Editing an antibody Fv against quinol monooxygenase

The target is quinol monooxygenase: MSDSVVAVVTFRPLPGRGPEVVELLAPIIAGVHEEPGCLLYALNEASDGSFWFVEKWATAADAERHSRSSPALPVLAERLSPLLEGVPVIVQGVAHPLGDPVKGAL

We start from this Fv, with its heavy chain (HC) and light chain (LC) each numbered sequentially: VH: QVQLQQSGPELEKPGASVKISCKASGYTFTDDEMNWVKQSHGKSLEWIGLIFPDPGITSYNQKFRGKATLTVDKSSSTAYMDLLSLTSEDSAVYFCARATYDDGAMDYWGSGTPVTVSS VL: DIELTQSPAIMSASPGEKVTMTCSASSSVNSVHWYQQKSGTSPKRWIYDTSKLASGVPGRFSGSGSGNSYSLTISSVEAEDDATYYCQQIKNVISTFGSGTKVEIK

Folding the sequences together gives this model.
């Protein structure tokens, strides 16, 4: 059995471009939710204007397929990247579900 | 019995354009990616790009941006590649190849379309 | 972009010999695929996901590797193995082929 994969992706829009980023990402997020093994793909906005995704994938193979072959990636590379300061930072890891199985796991 | 049937050989002059077809059968056309690969005589394989047939999202090798354009006609299960502004460097055999989402490997290939650009 | 360098470019072998060819990536990749191509024909998927044999591929073939170094081995070559072998990788929906290793059986 493969363990689930969790990731956090952070990025910052160019000044004033936050609403444009949200509008662009809406249909992309909907598409990613249809990908095999996508358990969570959720956009969040911090008070300082930065954004972060929380992602959960059912298996390492599902996460790898997303990073290799997702139709979202060419669209993000072409349309999202010009709206950002720098490049997104990705942190991927293994979950340690503790306590309540719903509250303590992503 | 997946099959990829490519259009026949092309002979063109420099500066012309050509459109190559690849008709797919034996699988659900919109489920998998269609790749295009160039092979010049006596040379290695070069990946040109791919298309996701629904909704038509493309990814290109940067070398081929502006040279190749990939499209599909979903109703006929046919992929197309347009090559623009032909030069003698475009003379090659061009393959279409299906890849699955599971591994990205090209498991079925067309027989290739030779393109010859007169010098 | 990731470059794949195959070595050697050309090799000769006699029936029964063990041969090994390599595929080196300019940066780390998750897996490679291998294709066999005989003169005048289309390539055929031969080994996928680094080590899995495609249907109908003889058991004398094997693949291995990780990171930026991968290999294809034929434990005891046969005349029908005379072909060119190409490696391939995919990352971020961008694919790259290696330059090929031509195996000549004498």
């Amino acid at each position: 059995m493969s363990d689930s994969v969790v990731a956090v992706v952070t990025f910052r829009p160019l000044p004033g471009r936050g609403p444009e980023v949200v509008e662009l990402l809406a249909p992309i997020i909907a598409g990613v939710h249809e990908e095999p093994g996508c358990l969570l793909y959720a956009l969040n906005e911090a008070s300082d204007g930065s954004f972060w995704f929380v992602e959960k994938w059912a298996t390492a193979a599902d996460a790898e397929r997303h990073s290799r072959s997702s139709p979202a990636l060419p669209v993000l590379a072409e349309r999202l990247s010009p709206l950002l300061e720098g490049v997104p930072v990705i942190v991927q890891g293994v979950a340690h579900p503790l306590g309540d199985p719903v509250k303590g796991a992503l | 019995q997946v099959q990829l049937q490519q259009s026949g050989p092309e002979l063109e002059k420099p500066g012309a354009s050509v459109k190559i077809s690849c008709k797919a059968s034996g699988y659900t056309f919109t489920d998998d990616e269609m790749n295009w690969v160039k092979q010049s005589h006596g040379k290695s394989l070069e990946w040109i790009g791919l298309i996701f047939p629904d909704p038509g999202i493309t990814s290109y090798n940067q070398k081929f941006r502006g040279k190749a354009t990939l499209t599909v006609d979903k109703s006929s299960s046919t992929a197309y590649m347009d090559l623009l502004s032909l030069t003698s460097e475009d003379s090659a055999v061009y393959f279409c190849a299906r890849a699955t989402y599971d591994d990205g490997a090209m498991d079925y290939w067309g027989s290739g379309t030779p393109v010859t650009v007169s010098s | 972009d990731i470059e794949l360098t195959q070595s050697p470019a050309i090799m000769s072998a006699s029936p029964g010999e063990k041969v090994t060819m390599t595929c080196s990536a300019s940066s780390s990749v998750n897996s490679v695929h291998w294709y066999q191509q005989k003169s005048g024909t289309s390539p055929k998927r031969w080994i996928y996901d680094t080590s899995k044999l495609a249907s109908g591929v003889p058991g004398r073939f094997s693949g291995s590797g990780s990171g930026n170094s991968y290999s294809l081995t034929i434990s005891s070559v046969e005349a029908e193995d005379d072909a060119t072998y190409y490696c391939q990788q995919i990352k971020n929906v961008i694919s790259t082929f290696g330059s090929g290793t031509k195996v000549e059986i004498k």

Nothing here is measured in a lab: every structure and every outcome is a computed prediction.

1. HC I57Q/D102H with LC N30L/I90V leaves the predicted hold on the target far looser than at the start. Beforehand, HC Ile57 lies against target Pro71, Pro74 and Val75, and LC Asn30 hydrogen bonds to target Glu64. HC Asp102 and LC Ile90 both engage target Arg68. The variant cannot be placed reliably on the target, so we cannot say which edit does the damage.

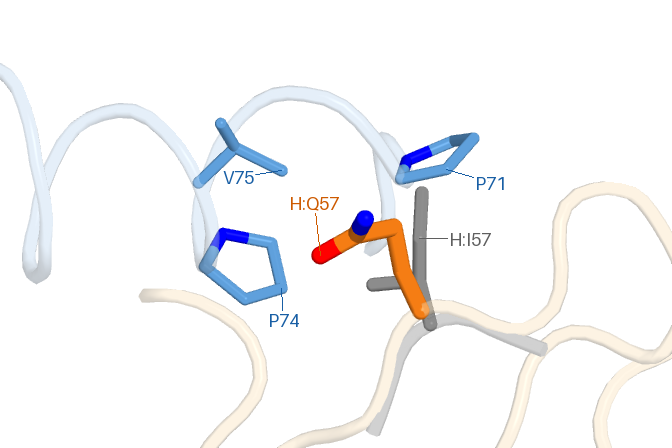
HC I57Q beside target Pro71, Pro74 and Val75, with the old side chain gray, the new one orange and the target's residues blue. Dashes in these pictures mark polar contacts in a single prediction; the text goes by what most predictions agree on, which may be fewer bonds.

2. The binder is altered by HC S59F, and its modelled grip loosens sharply. The small HC Ser59, in CDR-H2, sits against target Pro74. With phenylalanine there, no convincing complex emerges, perhaps because the ring has too little room.

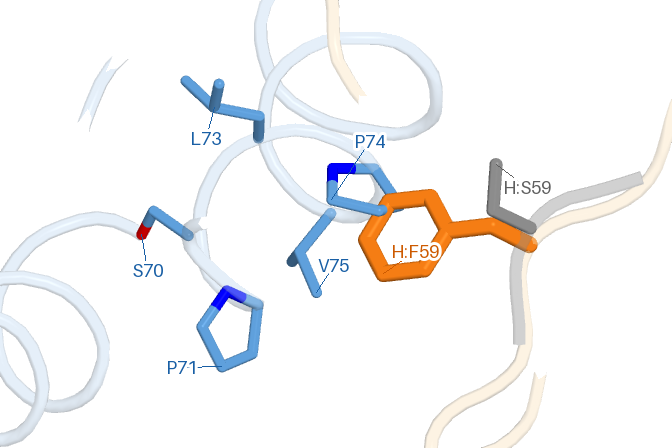
HC S59F laid onto the earlier design's pose, near target Pro71, Leu73, Pro74 and Val75.

3. For HC I57F, predicted affinity falls far below that of the starting design. Isoleucine covers the nonpolar patch of target Pro71, Pro74 and Val75, whereas the variant finds no clear docking position. Both side chains are hydrophobic, so shape probably matters here as well as greasiness.

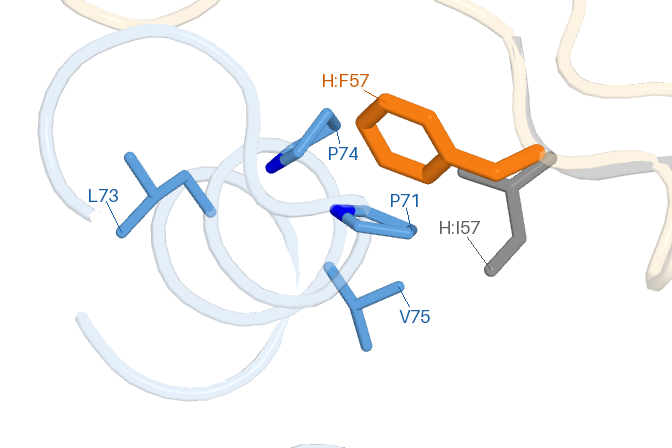
HC I57F laid onto the earlier design's pose, near target Pro71, Pro74 and Val75.

4. LC V93I leaves the computed hold much looser. LC Val93, in CDR-L3, makes a backbone-to-backbone hydrogen bond with target Arg68 and nestles among target Ser69, Leu73 and Pro74. One extra methylene group makes the whole placement uncertain, which suggests that valine already fills the space.

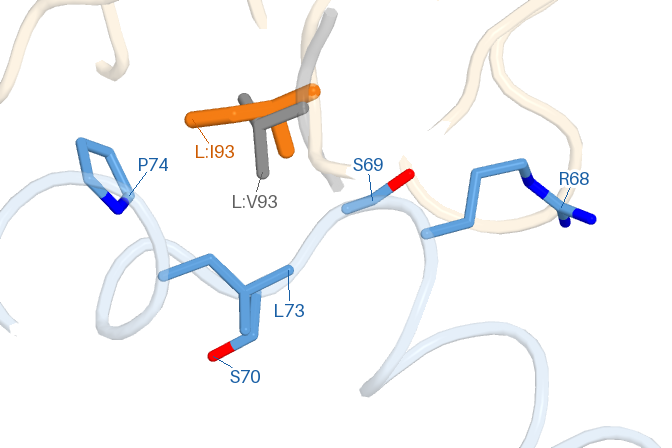
LC V93I among target Arg68, Ser69, Leu73 and Pro74.

5. We alter the binder by HC F52Y/S59V, and its predicted grip weakens greatly. HC Phe52 and HC Ser59 rest on target Pro71 and Pro74 respectively, and the variant gives no trustworthy contacts to compare. Either the added hydroxyl or the branched valine could crowd these prolines.

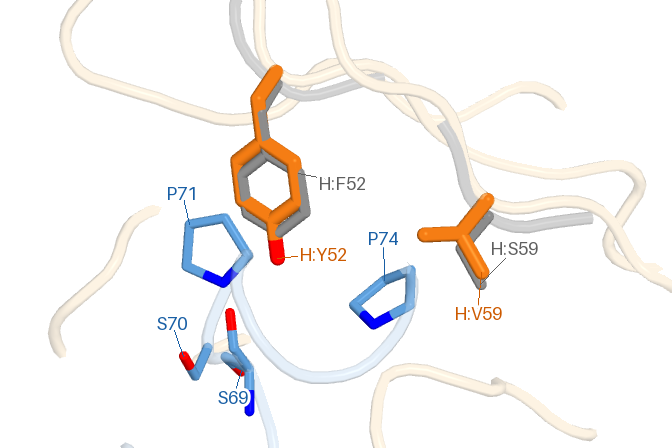
HC F52Y/S59V laid onto the earlier design's pose, near target Ser69, Ser70, Pro71 and Pro74.

6. With HC S59Q/G104V and LC I90E/K91Q, expected affinity is greatly diminished. Three of these positions surround target Arg68: LC Ile90 leans on it, while HC Gly104 and LC Lys91 graze it. Glutamate could in principle pair with that arginine, but no dependable complex appears, and the edits cannot be judged separately. The starting design is still the best design so far.

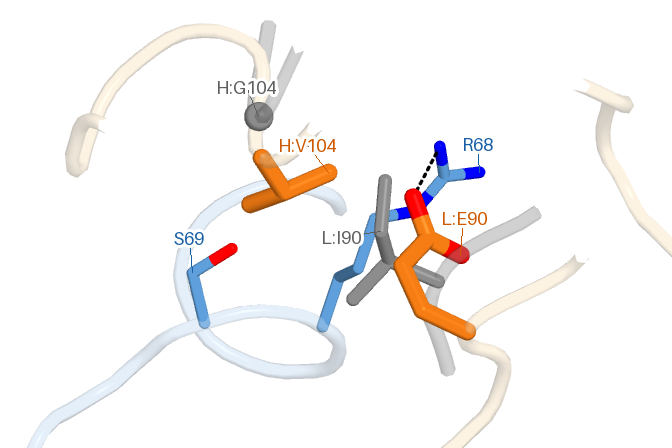
LC I90E and HC G104V beside target Arg68 and Ser69.

7. LC S31N/N92Y leaves the predicted hold tighter. LC Tyr92 keeps the backbone-to-backbone hydrogen bond that asparagine makes with target Ser67, and now also lies against that residue. LC position 31 has no lasting contact before or after. The added packing may help, though neither edit is tested alone. We carry both forward.

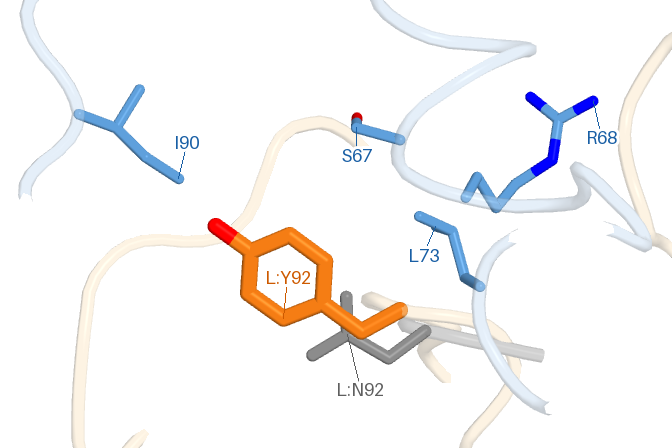
LC N92Y near target Ser67, Arg68, Leu73 and Ile90.

8. The binder is next altered by LC K91V, and its modelled grip tightens. Valine, like lysine, only brushes target Ser67, so the effect is probably an indirect shift in how the loops sit. New hydrogen bonds join HC Glu33 to target Ser69, LC Asn31 to target Glu64, and the HC Asp103 backbone to target Arg68. Meanwhile HC Ile57 leaves target Pro71, HC Tyr101 loses its backbone bond to target Arg68, and LC Tyr92 gives up its packing against target Ser67. This becomes the best design so far.

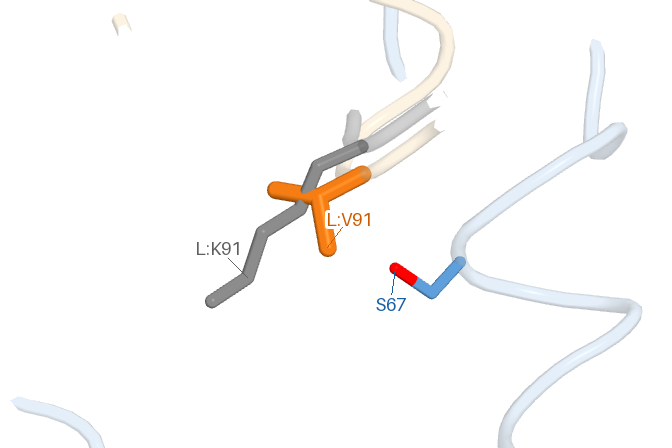
LC K91V beside target Ser67.

9. For HC T58G/D103S with LC N31S/D49S, predicted affinity drops far below that of the best design so far. Target Arg68 loses its salt bridge with LC Asp49 and its bond to the HC Asp103 backbone, and target Glu64 loses its bond to LC Asn31. HC position 58 stays marginal. CDR-L3 also sheds bonds to target Ser67, and new backbone bonds from HC Tyr101 do not compensate. Removing two negative charges near an arginine is a plausible cause, though not an isolated one.

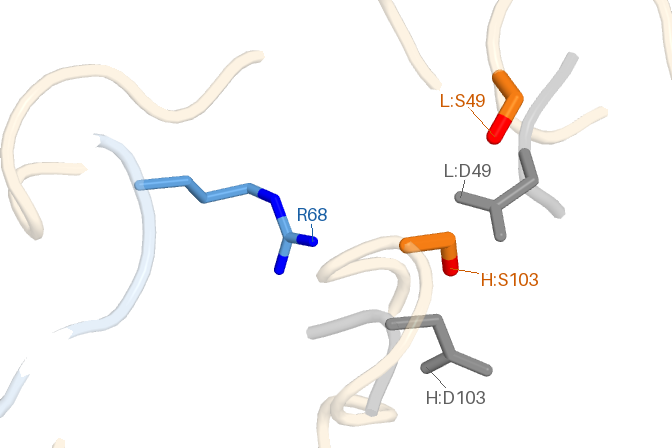
HC D103S and LC D49S around target Arg68.

10. HC T58V leaves the computed hold about as it was. Threonine and valine are similar in shape, and both merely skim target Pro74, so the hydroxyl seems to contribute little. We do not keep this variant.

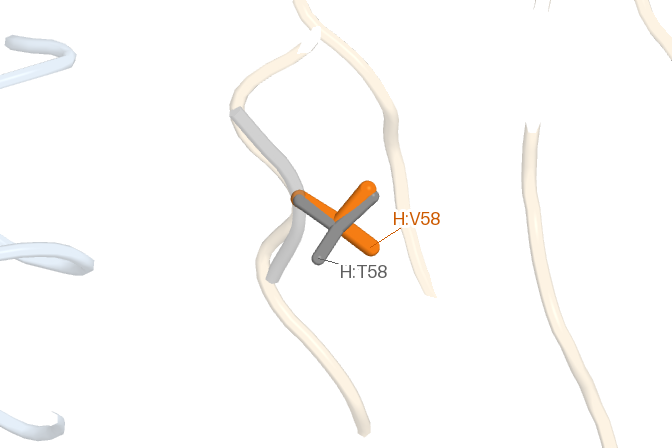
HC T58V, with no target residue close enough to be drawn.

11. We alter the binder by LC K52N, and its predicted grip stays much the same. Neither side chain at this CDR-L2 position makes steady contact with the target. LC Tyr92 picks up a contact with target Ile90, to no evident benefit, and the edit is left behind.

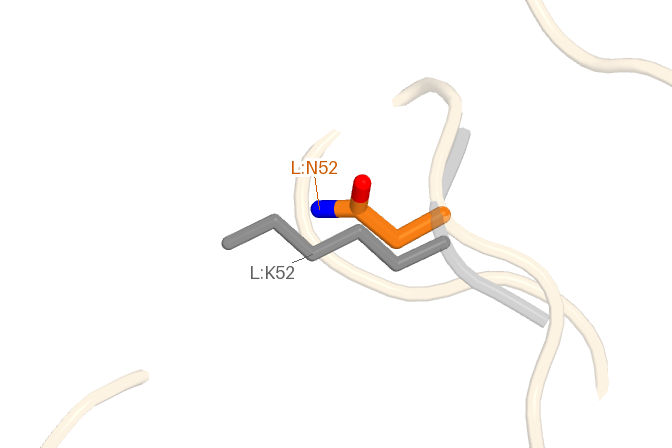
LC K52N, with no target residue near enough to be shown.

12. With HC F52V/Y101E, expected affinity is severely reduced. In the best design so far, HC Phe52 covers target Ser69 and Pro71. HC Tyr101, in CDR-H3, lies along target Pro36, Arg65 and Ser69, and its backbone bonds to that serine. The variant has no well-defined placement, plausibly because two broad aromatic surfaces go at once.

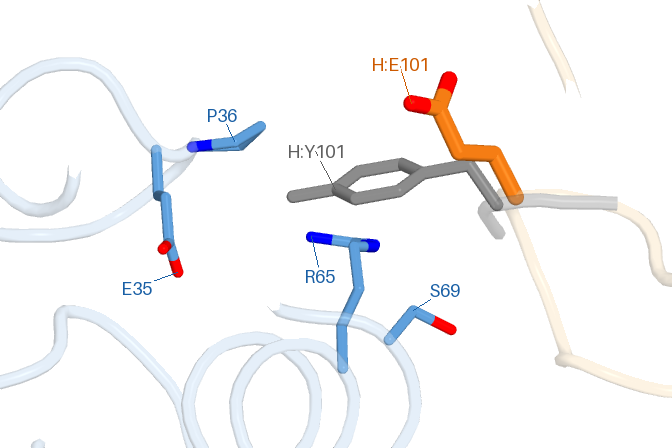
HC Y101E laid onto the earlier design's pose, near target Glu35, Pro36, Arg65 and Ser69.

13. HC F52Q with LC H33W leaves the modelled hold far looser. A flexible polar chain replaces the ring over target Ser69 and Pro71, and a bulky tryptophan replaces a histidine that only just reaches target Arg68. Lost packing or new crowding could be responsible, but the complex is too uncertain to tell.

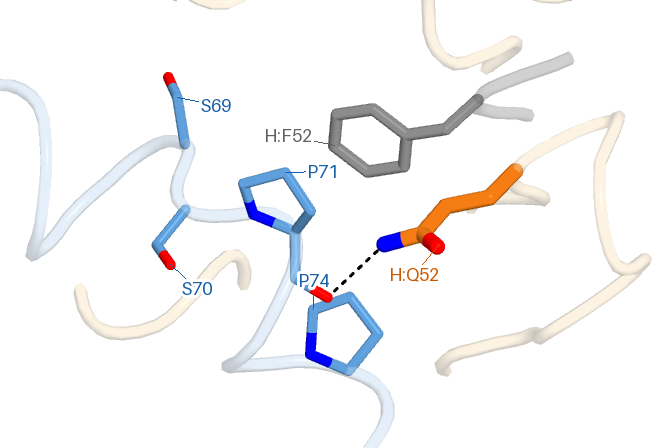
HC F52Q beside target Ser69, Ser70, Pro71 and Pro74.

14. The binder is altered by HC E33Q/P55S/T58V and LC Y92N, and its predicted grip tightens. HC Gln33 lacks the glutamate's hydrogen bond to target Ser69, while HC positions 55 and 58 still make little or no contact. LC Asn92 keeps the backbone bonds to target Ser67 but loses the tyrosine's contact with target Leu73. Elsewhere, HC Phe52 extends onto target Ser70, and HC Asp102 loses its backbone bond to target Arg68. These contacts do not readily explain the gain. All four edits go forward.

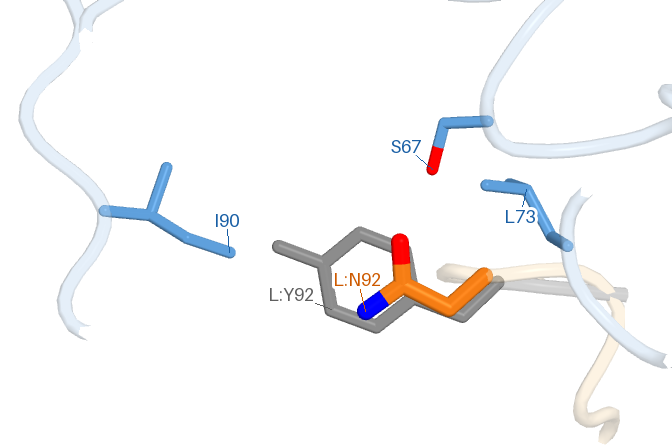
LC Y92N near target Ser67, Leu73 and Ile90.

15. For HC A99G, computed affinity stays close to that of the best design so far. This CDR-H3 position has no persistent target contact with or without its methyl group, which probably explains the indifference. We keep the alanine.

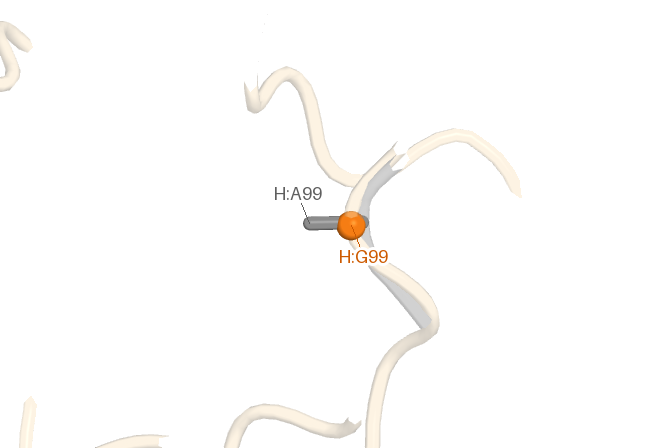
HC A99G, with no target residue close enough to appear.

16. HC F52P leaves the predicted hold much looser. Phenylalanine spans target Ser69, Ser70 and Pro71, whereas proline meets target Pro71 and Pro74. The binder seems to shift, as HC Ile57 reaches target Glu78 and Arg79 and HC Gln33 bonds to the backbone of target Ser69. This single edit suggests that the phenyl ring matters, although proline may also distort the loop.

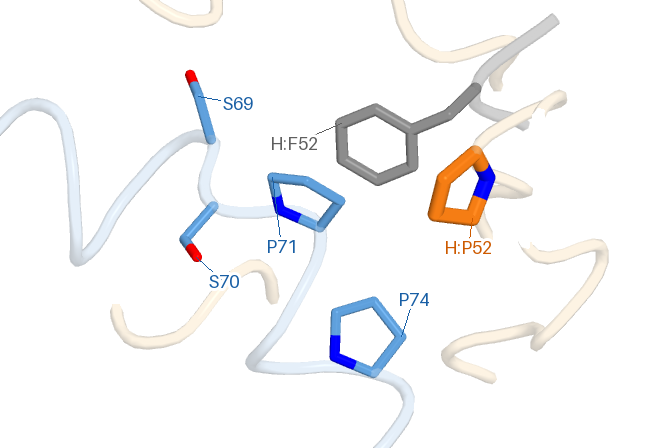
HC F52P beside target Ser69, Ser70, Pro71 and Pro74.

17. We alter the binder by LC N30D/V93N, and its modelled grip slackens greatly. LC Asp30 still touches target Glu64, but now sets one negative charge beside another. LC Asn93 bonds to the backbone of target Ser70, loses valine's contact with target Leu73, and switches its backbone pairing from target Ser67 to Arg68. Other bonds rearrange too, and the salt bridge from LC Asp49 to target Arg68 disappears. Charge repulsion and lost nonpolar packing may both contribute, and we drop the variant.

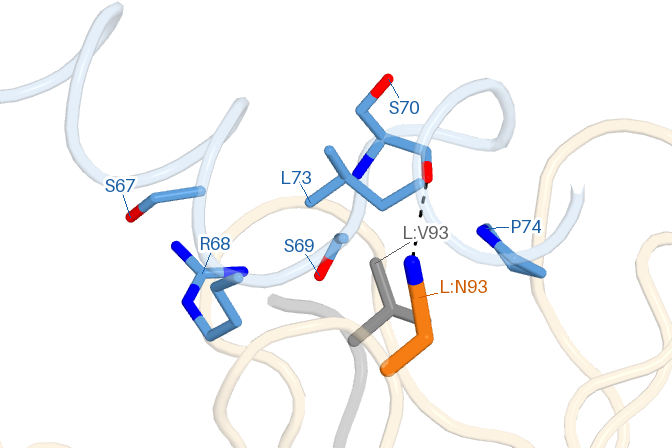
LC V93N among target Ser67, Arg68, Ser69, Ser70, Leu73 and Pro74.

The best design overall is variant 14, which is predicted to bind far better than the start. It carries HC E33Q/P55S/T58V and LC S31N/K91V, with LC position 92 back at its original asparagine.

Here is its sequence: VH: QVQLQQSGPELEKPGASVKISCKASGYTFTDDQMNWVKQSHGKSLEWIGLIFPDSGIVSYNQKFRGKATLTVDKSSSTAYMDLLSLTSEDSAVYFCARATYDDGAMDYWGSGTPVTVSS VL: DIELTQSPAIMSASPGEKVTMTCSASSSVNNVHWYQQKSGTSPKRWIYDTSKLASGVPGRFSGSGSGNSYSLTISSVEAEDDATYYCQQIVNVISTFGSGTKVEIK

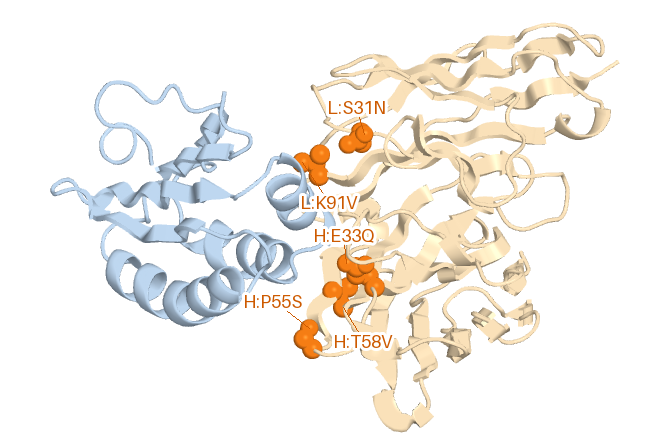
The whole final complex, with the target pale blue, the binder pale orange and the side chains that differ from the start as orange spheres.

So what does this target want from a binder? The predictions favor matching two kinds of surface along the mostly helical stretch from target Glu64 to Glu78. The proline-rich part calls for closely fitted, mostly nonpolar side chains. HC Phe52 lays a ring across target Ser69 to Pro71, the branched HC Ile57 covers target Pro74 and Val75, and the small HC Ser59 sits against that same Pro74. The compact LC Val93 fits among target Ser69, Leu73 and Pro74.

At the charged residues, the predictions favor opposite charges and neutral hydrogen-bond partners. Target Arg68 takes a salt bridge from LC Asp49, a backbone bond from HC Asp103 and packing from LC Ile90. Target Arg65 pairs with HC Asp102 and lies against the aromatic HC Tyr101, while target Glu78 pairs with the framework residue HC Arg65. Target Glu64 meets the amides of LC Asn30 and LC Asn31. Target Ser67 is held through the CDR-L3 backbone, with either asparagine or tyrosine at LC position 92. Next door, valine is favored over lysine at LC position 91, although it hardly contacts the target.

The predictions argue against phenylalanine at HC positions 57 and 59, isoleucine at LC position 93, and proline at HC position 52. Less firmly, because those edits come in groups, they also discourage losing the ring of HC Tyr101, stripping the acids around target Arg68, and placing an acid beside target Glu64.